Working through single replacements on a nanobody against a CdiI immunity protein domain

The target is a CdiI immunity protein domain-containing protein from Pseudomonas; CdiI proteins protect bacteria from the toxins used in contact-dependent growth inhibition. The chain modelled here may be one domain of it.

Target sequence: MKLTPELSILRSLLFTYSIENYDDPERERFIASKNINNETELADLFEKLTKPEFLSYKLEIQQWHIETLQHYLNTDENFNSVFYLLDTYFDDEITDHRQFMSVLLRCLQNYTTEATTSK

The binder is a nanobody, a single antibody domain that usually meets its target through three loops, CDR1, CDR2 and CDR3. Residues are numbered sequentially along each chain as shown.

Starting nanobody: QVQLVESGGGLVQAGDSLRLSCAASGRTDSILAEGWFRQALGKEREFVAVISVVRGKTYYTDSVKGRFTISRDNAKNTVYLQMNSLKPEDTAVYYCARGVSPRRLRRGGTSPKIYWGQGTQVTVSS

Predicted complex (target, then binder):
Amino acid sequence: MKLTPELSILRSLLFTYSIENYDDPERERFIASKNINNETELADLFEKLTKPEFLSYKLEIQQWHIETLQHYLNTDENFNSVFYLLDTYFDDEITDHRQFMSVLLRCLQNYTTEATTSK
Amino acid sequence: QVQLVESGGGLVQAGDSLRLSCAASGRTDSILAEGWFRQALGKEREFVAVISVVRGKTYYTDSVKGRFTISRDNAKNTVYLQMNSLKPEDTAVYYCARGVSPRRLRRGGTSPKIYWGQGTQVTVSS
Repeated sequence: MKLTPELSILRSLLFTYSIENYDDPERERFIASKNINNETELADLFEKLTKPEFLSYKLEIQQWHIETLQHYLNTDENFNSVFYLLDTYFDDEITDHRQFMSVLLRCLQNYTTEATTSK
Repeated sequence: QVQLVESGGGLVQAGDSLRLSCAASGRTDSILAEGWFRQALGKEREFVAVISVVRGKTYYTDSVKGRFTISRDNAKNTVYLQMNSLKPEDTAVYYCARGVSPRRLRRGGTSPKIYWGQGTQVTVSS
């Protein structure tokens, strides 16, 4: 069964960074230590904290996230509905939501490629 | 729990300087932002300044940029607000605040884990 693109799954994936997540001072300080408007630092953050959760999903769900990002990045979507409800430990305001999501897409695609070649 | 105690308020003349202090006691594990707010008579409390705990970045409301400086002394667990070139419109009760992130604190967030001091009066006469 093919899942249709859905922005809400992105908010769920990014819950890792939420102030409503369980207390973990080390994780919280790590999140706050990164400049999320720098693509390399943002990718490092995703590698440490998003990658393990993403790869724990079934392959169909992993692909659903990638297809959702690809779909909406091919429109003029600004992702406000994702970020409006998401209070995070980020030290900076996100200056470009689409750039943030483009980095996320690149990272998720790389993670799936790594996983298939490591079998 | 975190307890916050402000000091340094008073009556001054326009053009004078004051330095506010806010000492904290208690647990600070998930406190990553410290800041100052103010409330003038008959108005809502407004954001003044915040400093991030991890990276030390500062943010100010426009009306105080260039005049006010927020800083922190980690050894004393104390945050300061240096207020220069004071104007009558700076008259307010100043509150220190601590919260889980600079973004939450700047937005005046309504969620739990924002801790407030009791406030200190600053009065600037013309």

How does the starting design sit? The prediction doesn't place it reliably, so no contact can be trusted yet. Structures and binding outcomes here are all computed, and nothing has been measured. Each step makes one replacement in the baseline, meaning the best design so far.

1. Looked at arginine 103 to phenylalanine, in CDR3. Predicted call: enhances binding, so it joins the baseline. The starting pose is too uncertain to show what Arg103 did. In the new model, the binder's Phe103 rests against the target's Glu93. Opposite charges would seem to favor arginine there, so the contacts don't explain the gain.

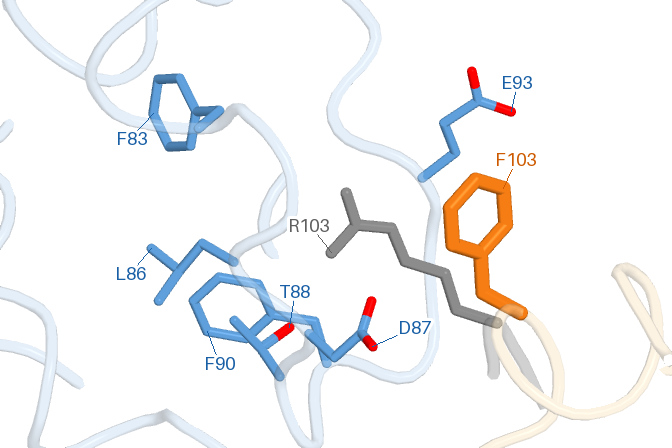
Arginine 103 to phenylalanine in close-up, old side chain gray, new one orange, and target residues Phe83, Leu86, Asp87, Thr88, Phe90 and Glu93 blue. Throughout, dashed lines are the polar contacts of just the one model drawn; some don't hold up in repeat predictions, and the text doesn't count them.

2. The sequence containing leucine 32 to valine, in CDR1, is predicted to bind the target more loosely, and the baseline stays. Leu32 of the binder lies against the target's Glu28 and Tyr89. With Val32 the model no longer settles on a trustworthy pose. Valine is the smaller side chain, so it may simply fill less of this spot.

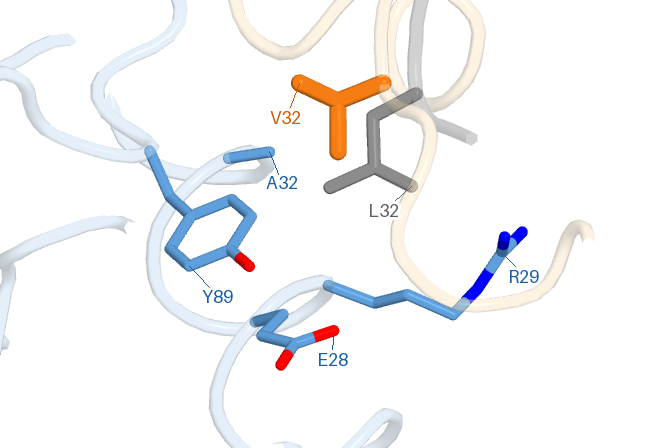
Leucine 32 to valine in close-up, with target residues Glu28, Arg29, Ala32 and Tyr89.

3. Valine 100 to tyrosine, in CDR3: a better binder by prediction, and the new baseline. Val100 touches only the target's Ile19, whereas Tyr100 reaches Ile19, Asp87 and Tyr89. The binder's Lys113 also gains a hydrogen bond to the target's Tyr89. A plausible reason is that tyrosine's larger aromatic side chain covers more of the surface.

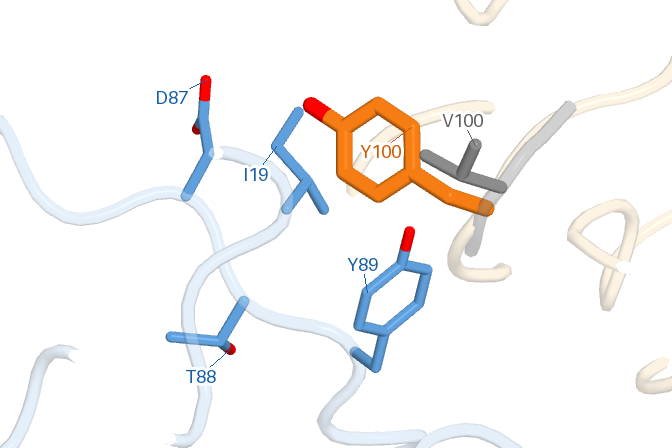
Valine 100 to tyrosine in close-up, with target residues Ile19, Asp87, Thr88 and Tyr89.

4. Looked at tyrosine 100 to leucine. Predicted call: reduces binding, by a large margin, so the baseline keeps its tyrosine. Leu100 holds on to the target's Ile19 but loses Asp87 and Tyr89. The binder's Lys113 loses its hydrogen bonds to Tyr89 and to the backbone of Ile19. New contacts from Leu32 to the target's Arg29 and from Arg104 to Asp87 don't make up for it. Leucine has neither ring nor hydroxyl, which probably matters here.

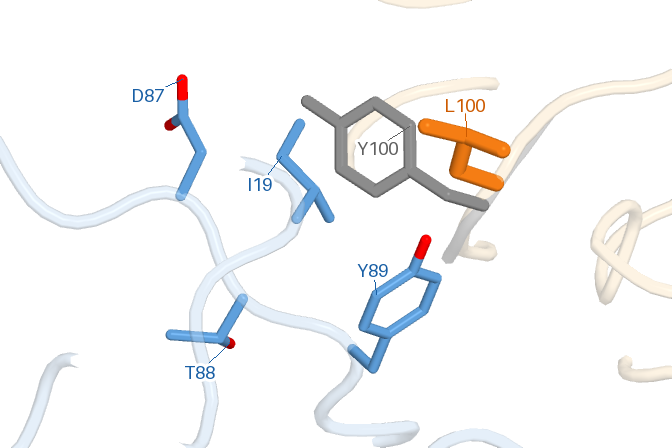
Tyrosine 100 to leucine in close-up, with target residues Ile19, Asp87, Thr88 and Tyr89.

5. The sequence containing serine 101 to isoleucine, in CDR3, is predicted to bind the target far more loosely, and the baseline is unchanged. Ser101 only grazes the target's Thr88 and Phe90, while Ile101 presses against Tyr89. That looks like more contact, not less, so the contacts don't explain the drop.

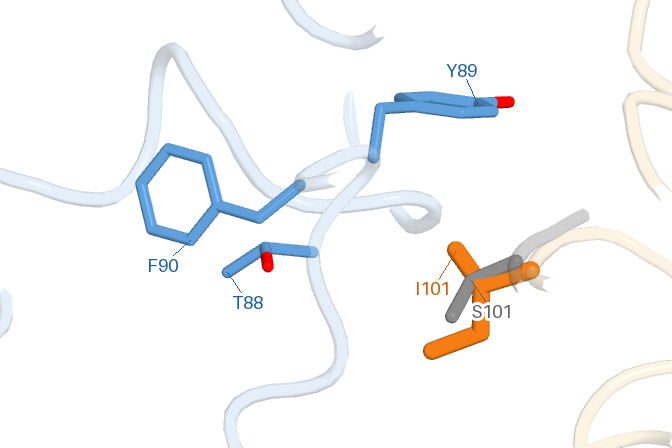
Serine 101 to isoleucine in close-up, with target residues Thr88, Tyr89 and Phe90.

6. Tyrosine 100 to aspartate: a much worse binder by prediction, so it isn't kept. Asp100 has only a marginal touch on the target's Tyr89; the contacts with Ile19 and Asp87 are gone. Elsewhere the binder loses Ser30's hydrogen bond to Glu28, Arg55's salt bridge with Asp91 and Pro102's contact with Asp91. It gains a Tyr59 hydrogen bond to the backbone of Asp91, and Arg104 now touches Ile19 and pairs with Glu20. A likely factor is repulsion between the new negative charge and the target's Asp87.

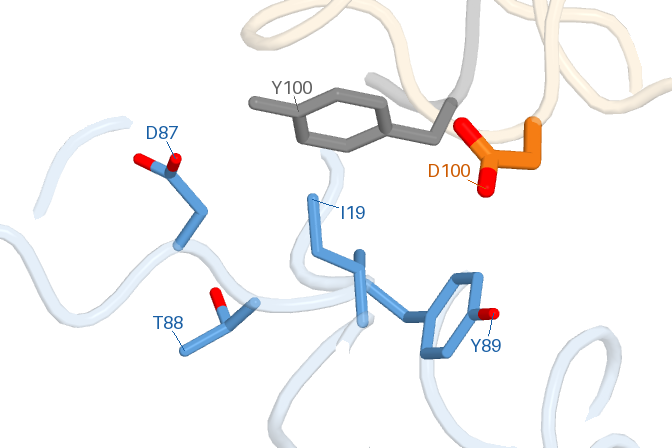
Tyrosine 100 to aspartate in close-up, with target residues Ile19, Asp87, Thr88 and Tyr89.

7. Looked at serine 52 to isoleucine, in CDR2. Predicted call: reduces binding, and strongly; the baseline stays. Ser52 of the binder hydrogen-bonds to the target's Asp91. With Ile52 the model offers no pose worth reading. Isoleucine's side chain can't form hydrogen bonds and is bulkier, and either could be the problem.

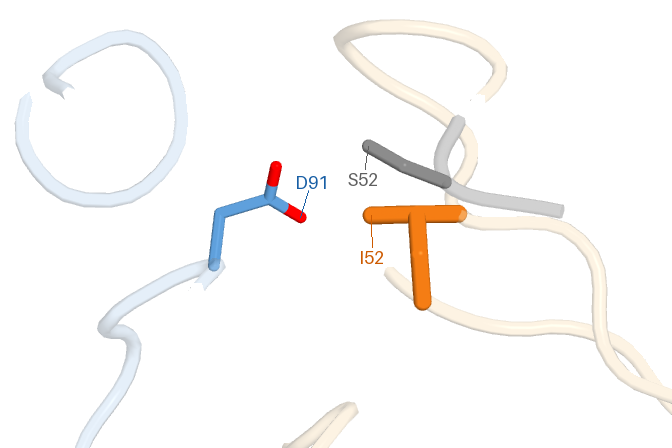
Serine 52 to isoleucine in close-up, with target residue Asp91.

8. The sequence containing serine 30 to aspartate, in CDR1, is predicted to bind the target much more loosely, and it is dropped. Ser30 hydrogen-bonds to the target's Glu28, but Asp30 makes only slight contact with it. The backbone of the neighboring Asp29 picks up a hydrogen bond to the target's Arg29, which isn't enough to compensate. Two negative charges facing each other probably explain part of the loss.

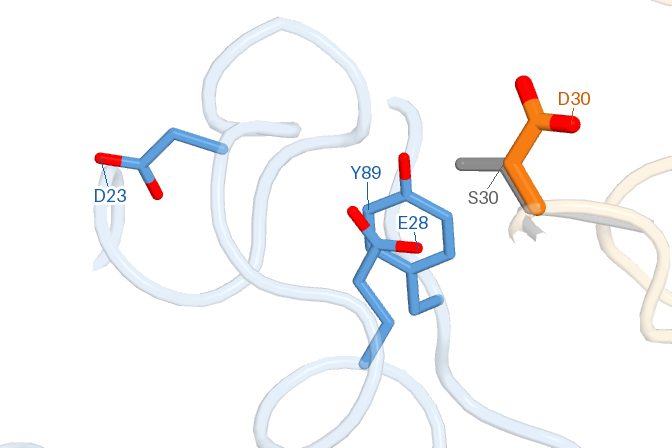
Serine 30 to aspartate in close-up, with target residues Asp23, Glu28 and Tyr89.

9. Tyrosine 100 to threonine: a worse binder by prediction, and the baseline holds. Thr100 still meets the target's Ile19 and Tyr89 but not Asp87. Lys113's hydrogen bond to Tyr89 and Phe103's contact with Asp92 also go, while Leu32 gains Arg29. Threonine keeps a hydroxyl but is much smaller than tyrosine, which suggests that a hydroxyl alone is not enough.

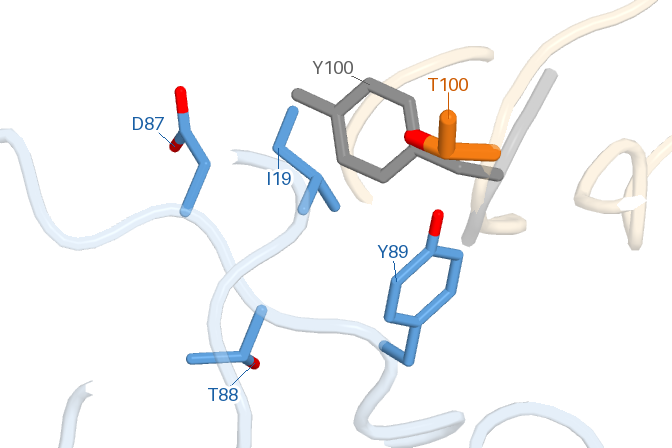
Tyrosine 100 to threonine in close-up, with target residues Ile19, Asp87, Thr88 and Tyr89.

10. Looked at tyrosine 100 to glycine. Predicted call: reduces binding, so Tyr100 remains in the baseline. Gly100 leaves only faint contact with the target's Ile19 and Tyr89. The binder's Leu32 gains Arg29 and its Arg104 gains Asp87. Having no side chain is reason enough for a loss, though the contacts don't say why the drop is smaller than with leucine.

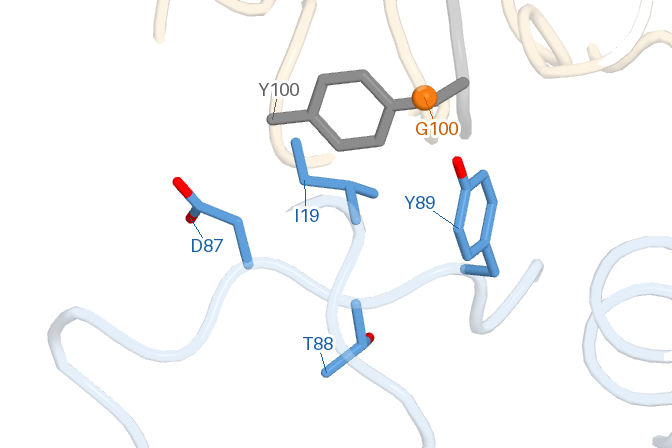
Tyrosine 100 to glycine in close-up, with target residues Ile19, Asp87, Thr88 and Tyr89.

11. The sequence containing tyrosine 100 to isoleucine is predicted to bind the target far more loosely, and it isn't carried forward. Ile100 keeps the target's Ile19 and Tyr89 but loses Asp87, which the binder's Arg104 now touches instead. Lys113 loses its hydrogen bond to the backbone of Ile19. As with leucine, a greasy side chain without a ring seems a poor stand-in for tyrosine.

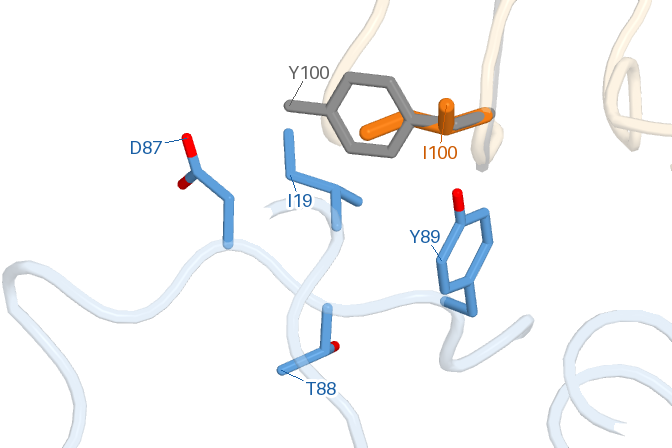
Tyrosine 100 to isoleucine in close-up, with target residues Ile19, Asp87, Thr88 and Tyr89.

12. Leucine 32 to tryptophan: a better binder by prediction, and the new baseline. Leu32 lies against the target's Glu28 and Tyr89. Trp32 keeps both, adds Arg29 and forms a hydrogen bond to Glu28. The binder's Ser30 gains a hydrogen bond to Tyr89, while Asp29 lets go of Pro25. Tryptophan is larger than leucine and can hydrogen-bond, and both traits plausibly help.

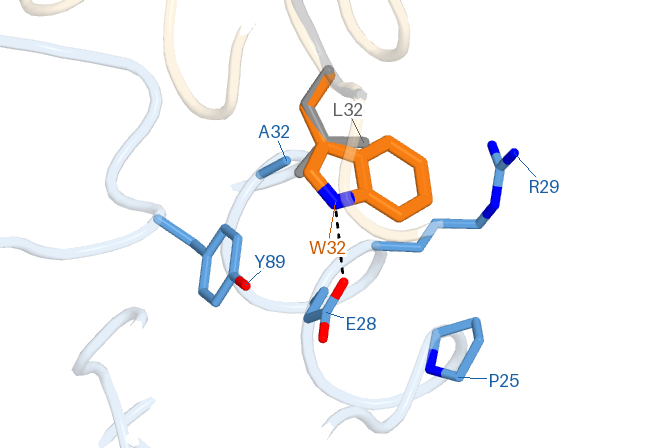
Leucine 32 to tryptophan in close-up, with target residues Pro25, Glu28, Arg29, Ala32 and Tyr89.

13. Looked at arginine 55 to lysine, in CDR2. Predicted call: reduces binding, so the arginine stays. Arg55 pairs with the target's Asp91 and Asp92, hydrogen-bonds to the backbone of Lys34, and touches Ser33 and Asn35. Lys55 keeps Ser33 and the salt bridge with Asp91 but loses the rest, and the binder's Phe103 drops Asp91. Both residues are positive, so charge alone doesn't seem to suffice; arginine can form more hydrogen bonds.

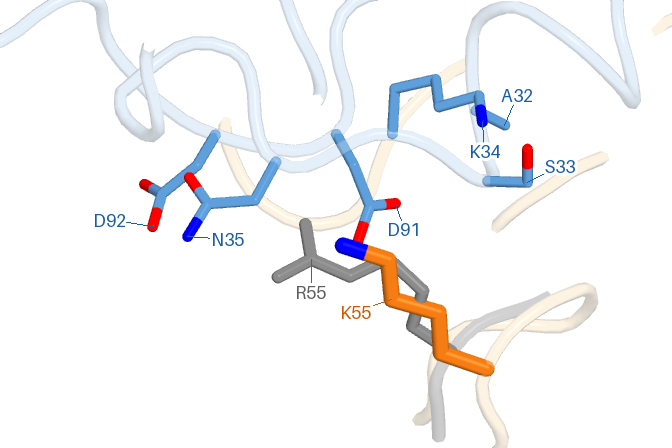
Arginine 55 to lysine in close-up, with target residues Ala32, Ser33, Lys34, Asn35, Asp91 and Asp92.

14. The sequence containing aspartate 29 to serine, in CDR1, is predicted to bind the target with about the same tightness, and the baseline keeps Asp29. Asp29 has no lasting contact with the target, and Ser29 only brushes its Asp23. The binder's Phe103 loses Asp91. With so little contact at position 29 either way, a flat result is unsurprising.

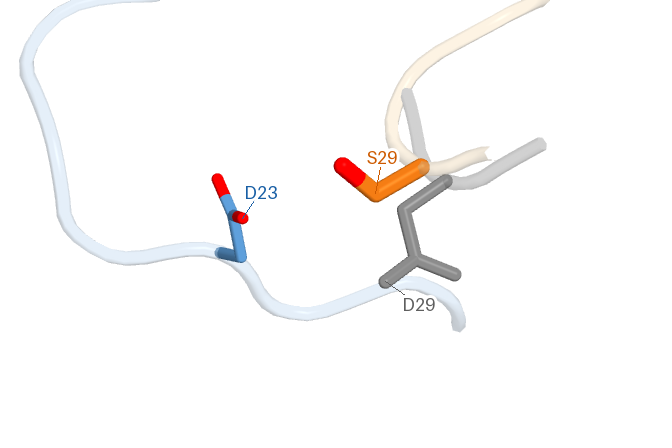
Aspartate 29 to serine in close-up, with target residue Asp23.

15. Valine 54 to phenylalanine, in CDR2: a much worse binder by prediction, so it is set aside. Val54 nestles against the target's Arg29, Ala32 and Ser33. With Phe54, no dependable pose comes back. The larger ring may not fit where valine does.

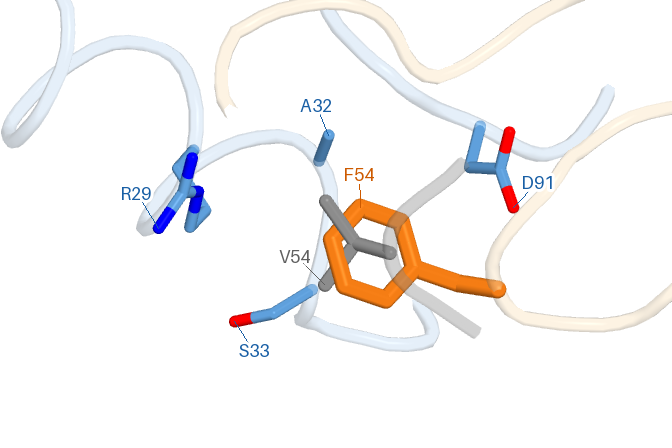
Valine 54 to phenylalanine in close-up, with target residues Arg29, Ala32, Ser33 and Asp91.

16. Looked at serine 52 to asparagine. Predicted call: reduces binding, again by a lot, and the baseline stands. Ser52 now has only light contact with the target's Asp91, while Asn52 hydrogen-bonds to the backbone of Ala32. Yet the binder's Arg55 loses its salt bridge with Asp92 and its packing against Asp91, and Phe103 loses Asp91 too. New contacts from Arg55 to Ala32, Ser101 to Tyr89 and Arg106 to Asp92 don't compensate. Asparagine, like isoleucine, is bulkier than serine, so space may be tight here.

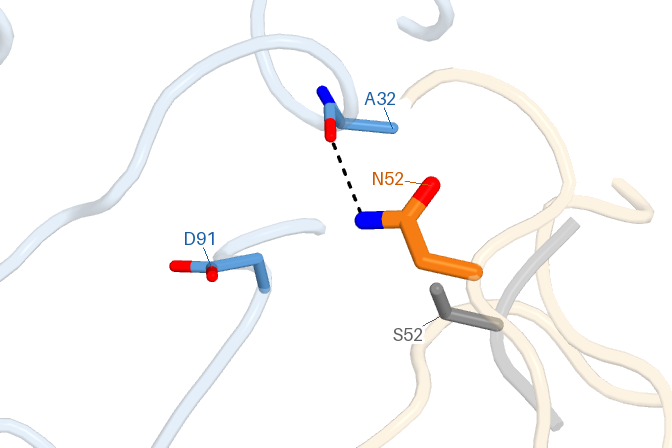
Serine 52 to asparagine in close-up, with target residues Ala32 and Asp91.

17. The sequence containing arginine 104 to tyrosine, in CDR3, is predicted to bind the target more loosely, and the baseline is kept. Arg104 forms a salt bridge with the target's Asp87. Tyr104 touches Asp87 and Ile19 without that charge pairing, and the binder's Arg107 takes over the salt bridge. Meanwhile Tyr100 loses its contact and hydrogen bond with Asp87, and Phe103 loses Asp91. Giving up a positive charge beside an acidic residue is a likely cost.

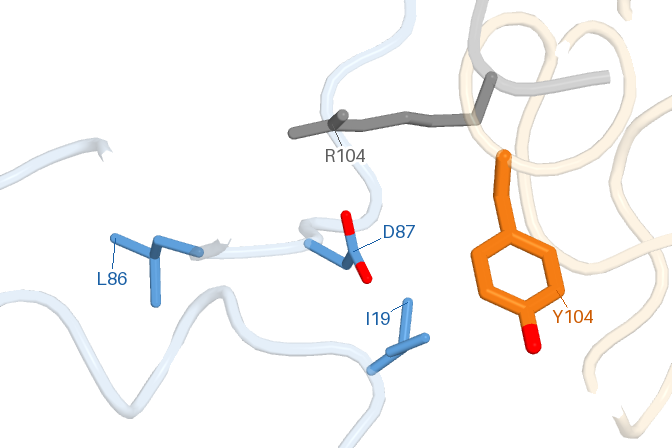
Arginine 104 to tyrosine in close-up, with target residues Ile19, Leu86 and Asp87.

18. Arginine 55 to proline: a much worse binder by prediction, and the baseline remains. All of Arg55's contacts with the target, from Ser33 to Asp92, are in doubt because the model finds no reliable pose for Pro55. Proline has no charge and no side-chain hydrogen bonds to offer the two aspartates, which fits the loss.

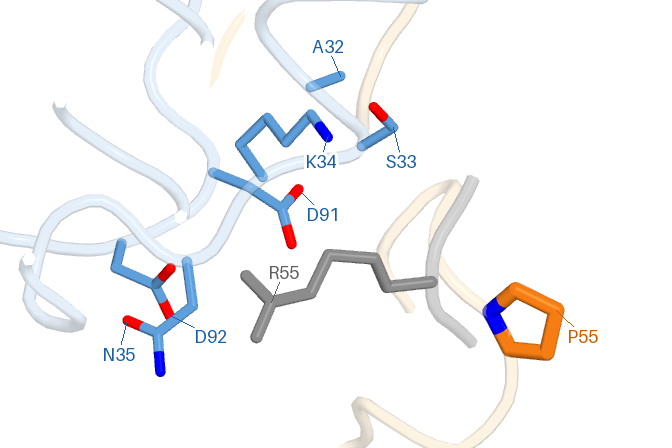
Arginine 55 to proline in close-up, the variant laid onto the earlier design's pose, with target residues Ala32, Ser33, Lys34, Asn35, Asp91 and Asp92.

The best design overall is therefore the baseline from step 12, carrying Phe103, Tyr100 and Trp32. It is predicted to bind far better than the start, and its modelled interface earns moderate confidence.

Final nanobody: QVQLVESGGGLVQAGDSLRLSCAASGRTDSIWAEGWFRQALGKEREFVAVISVVRGKTYYTDSVKGRFTISRDNAKNTVYLQMNSLKPEDTAVYYCARGYSPFRLRRGGTSPKIYWGQGTQVTVSS

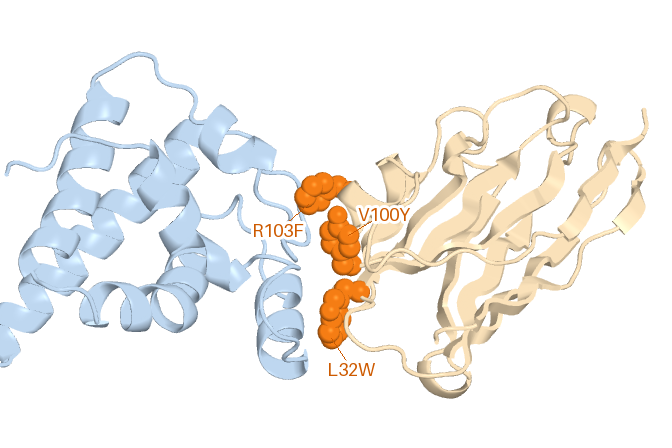
The whole final complex, target pale blue and binder pale orange, with the side chains that differ from the start as orange spheres.

What does this target want from a binder? The predictions favor large aromatic side chains at two positions. Position 100 wants tyrosine, beside the target's Ile19, Asp87 and Tyr89; every smaller or acidic residue tried there does worse. Position 32 wants tryptophan, against Glu28, Arg29 and Tyr89. Phenylalanine at 103 also beats arginine, though that is a single comparison with no clear explanation.

The target's acidic stretch, Asp87 and Asp91 to Glu93, favors well-placed positive charge. Arg55 looks best as arginine, not just any cation, and Arg104 is worth keeping for Asp87. Adding negative charge at binder positions 30 or 100 is predicted to hurt.

Small residues matter too. Serine is favored at 30, 52 and 101, and valine at 54; the bulkier replacements tried at these positions all cost a lot, though at 101 the contacts don't show why. Position 29 looks tolerant, at least to serine. So the predictions favor keeping the compact CDR2 residues and Arg55 in place, and using broad aromatics at 32 and 100.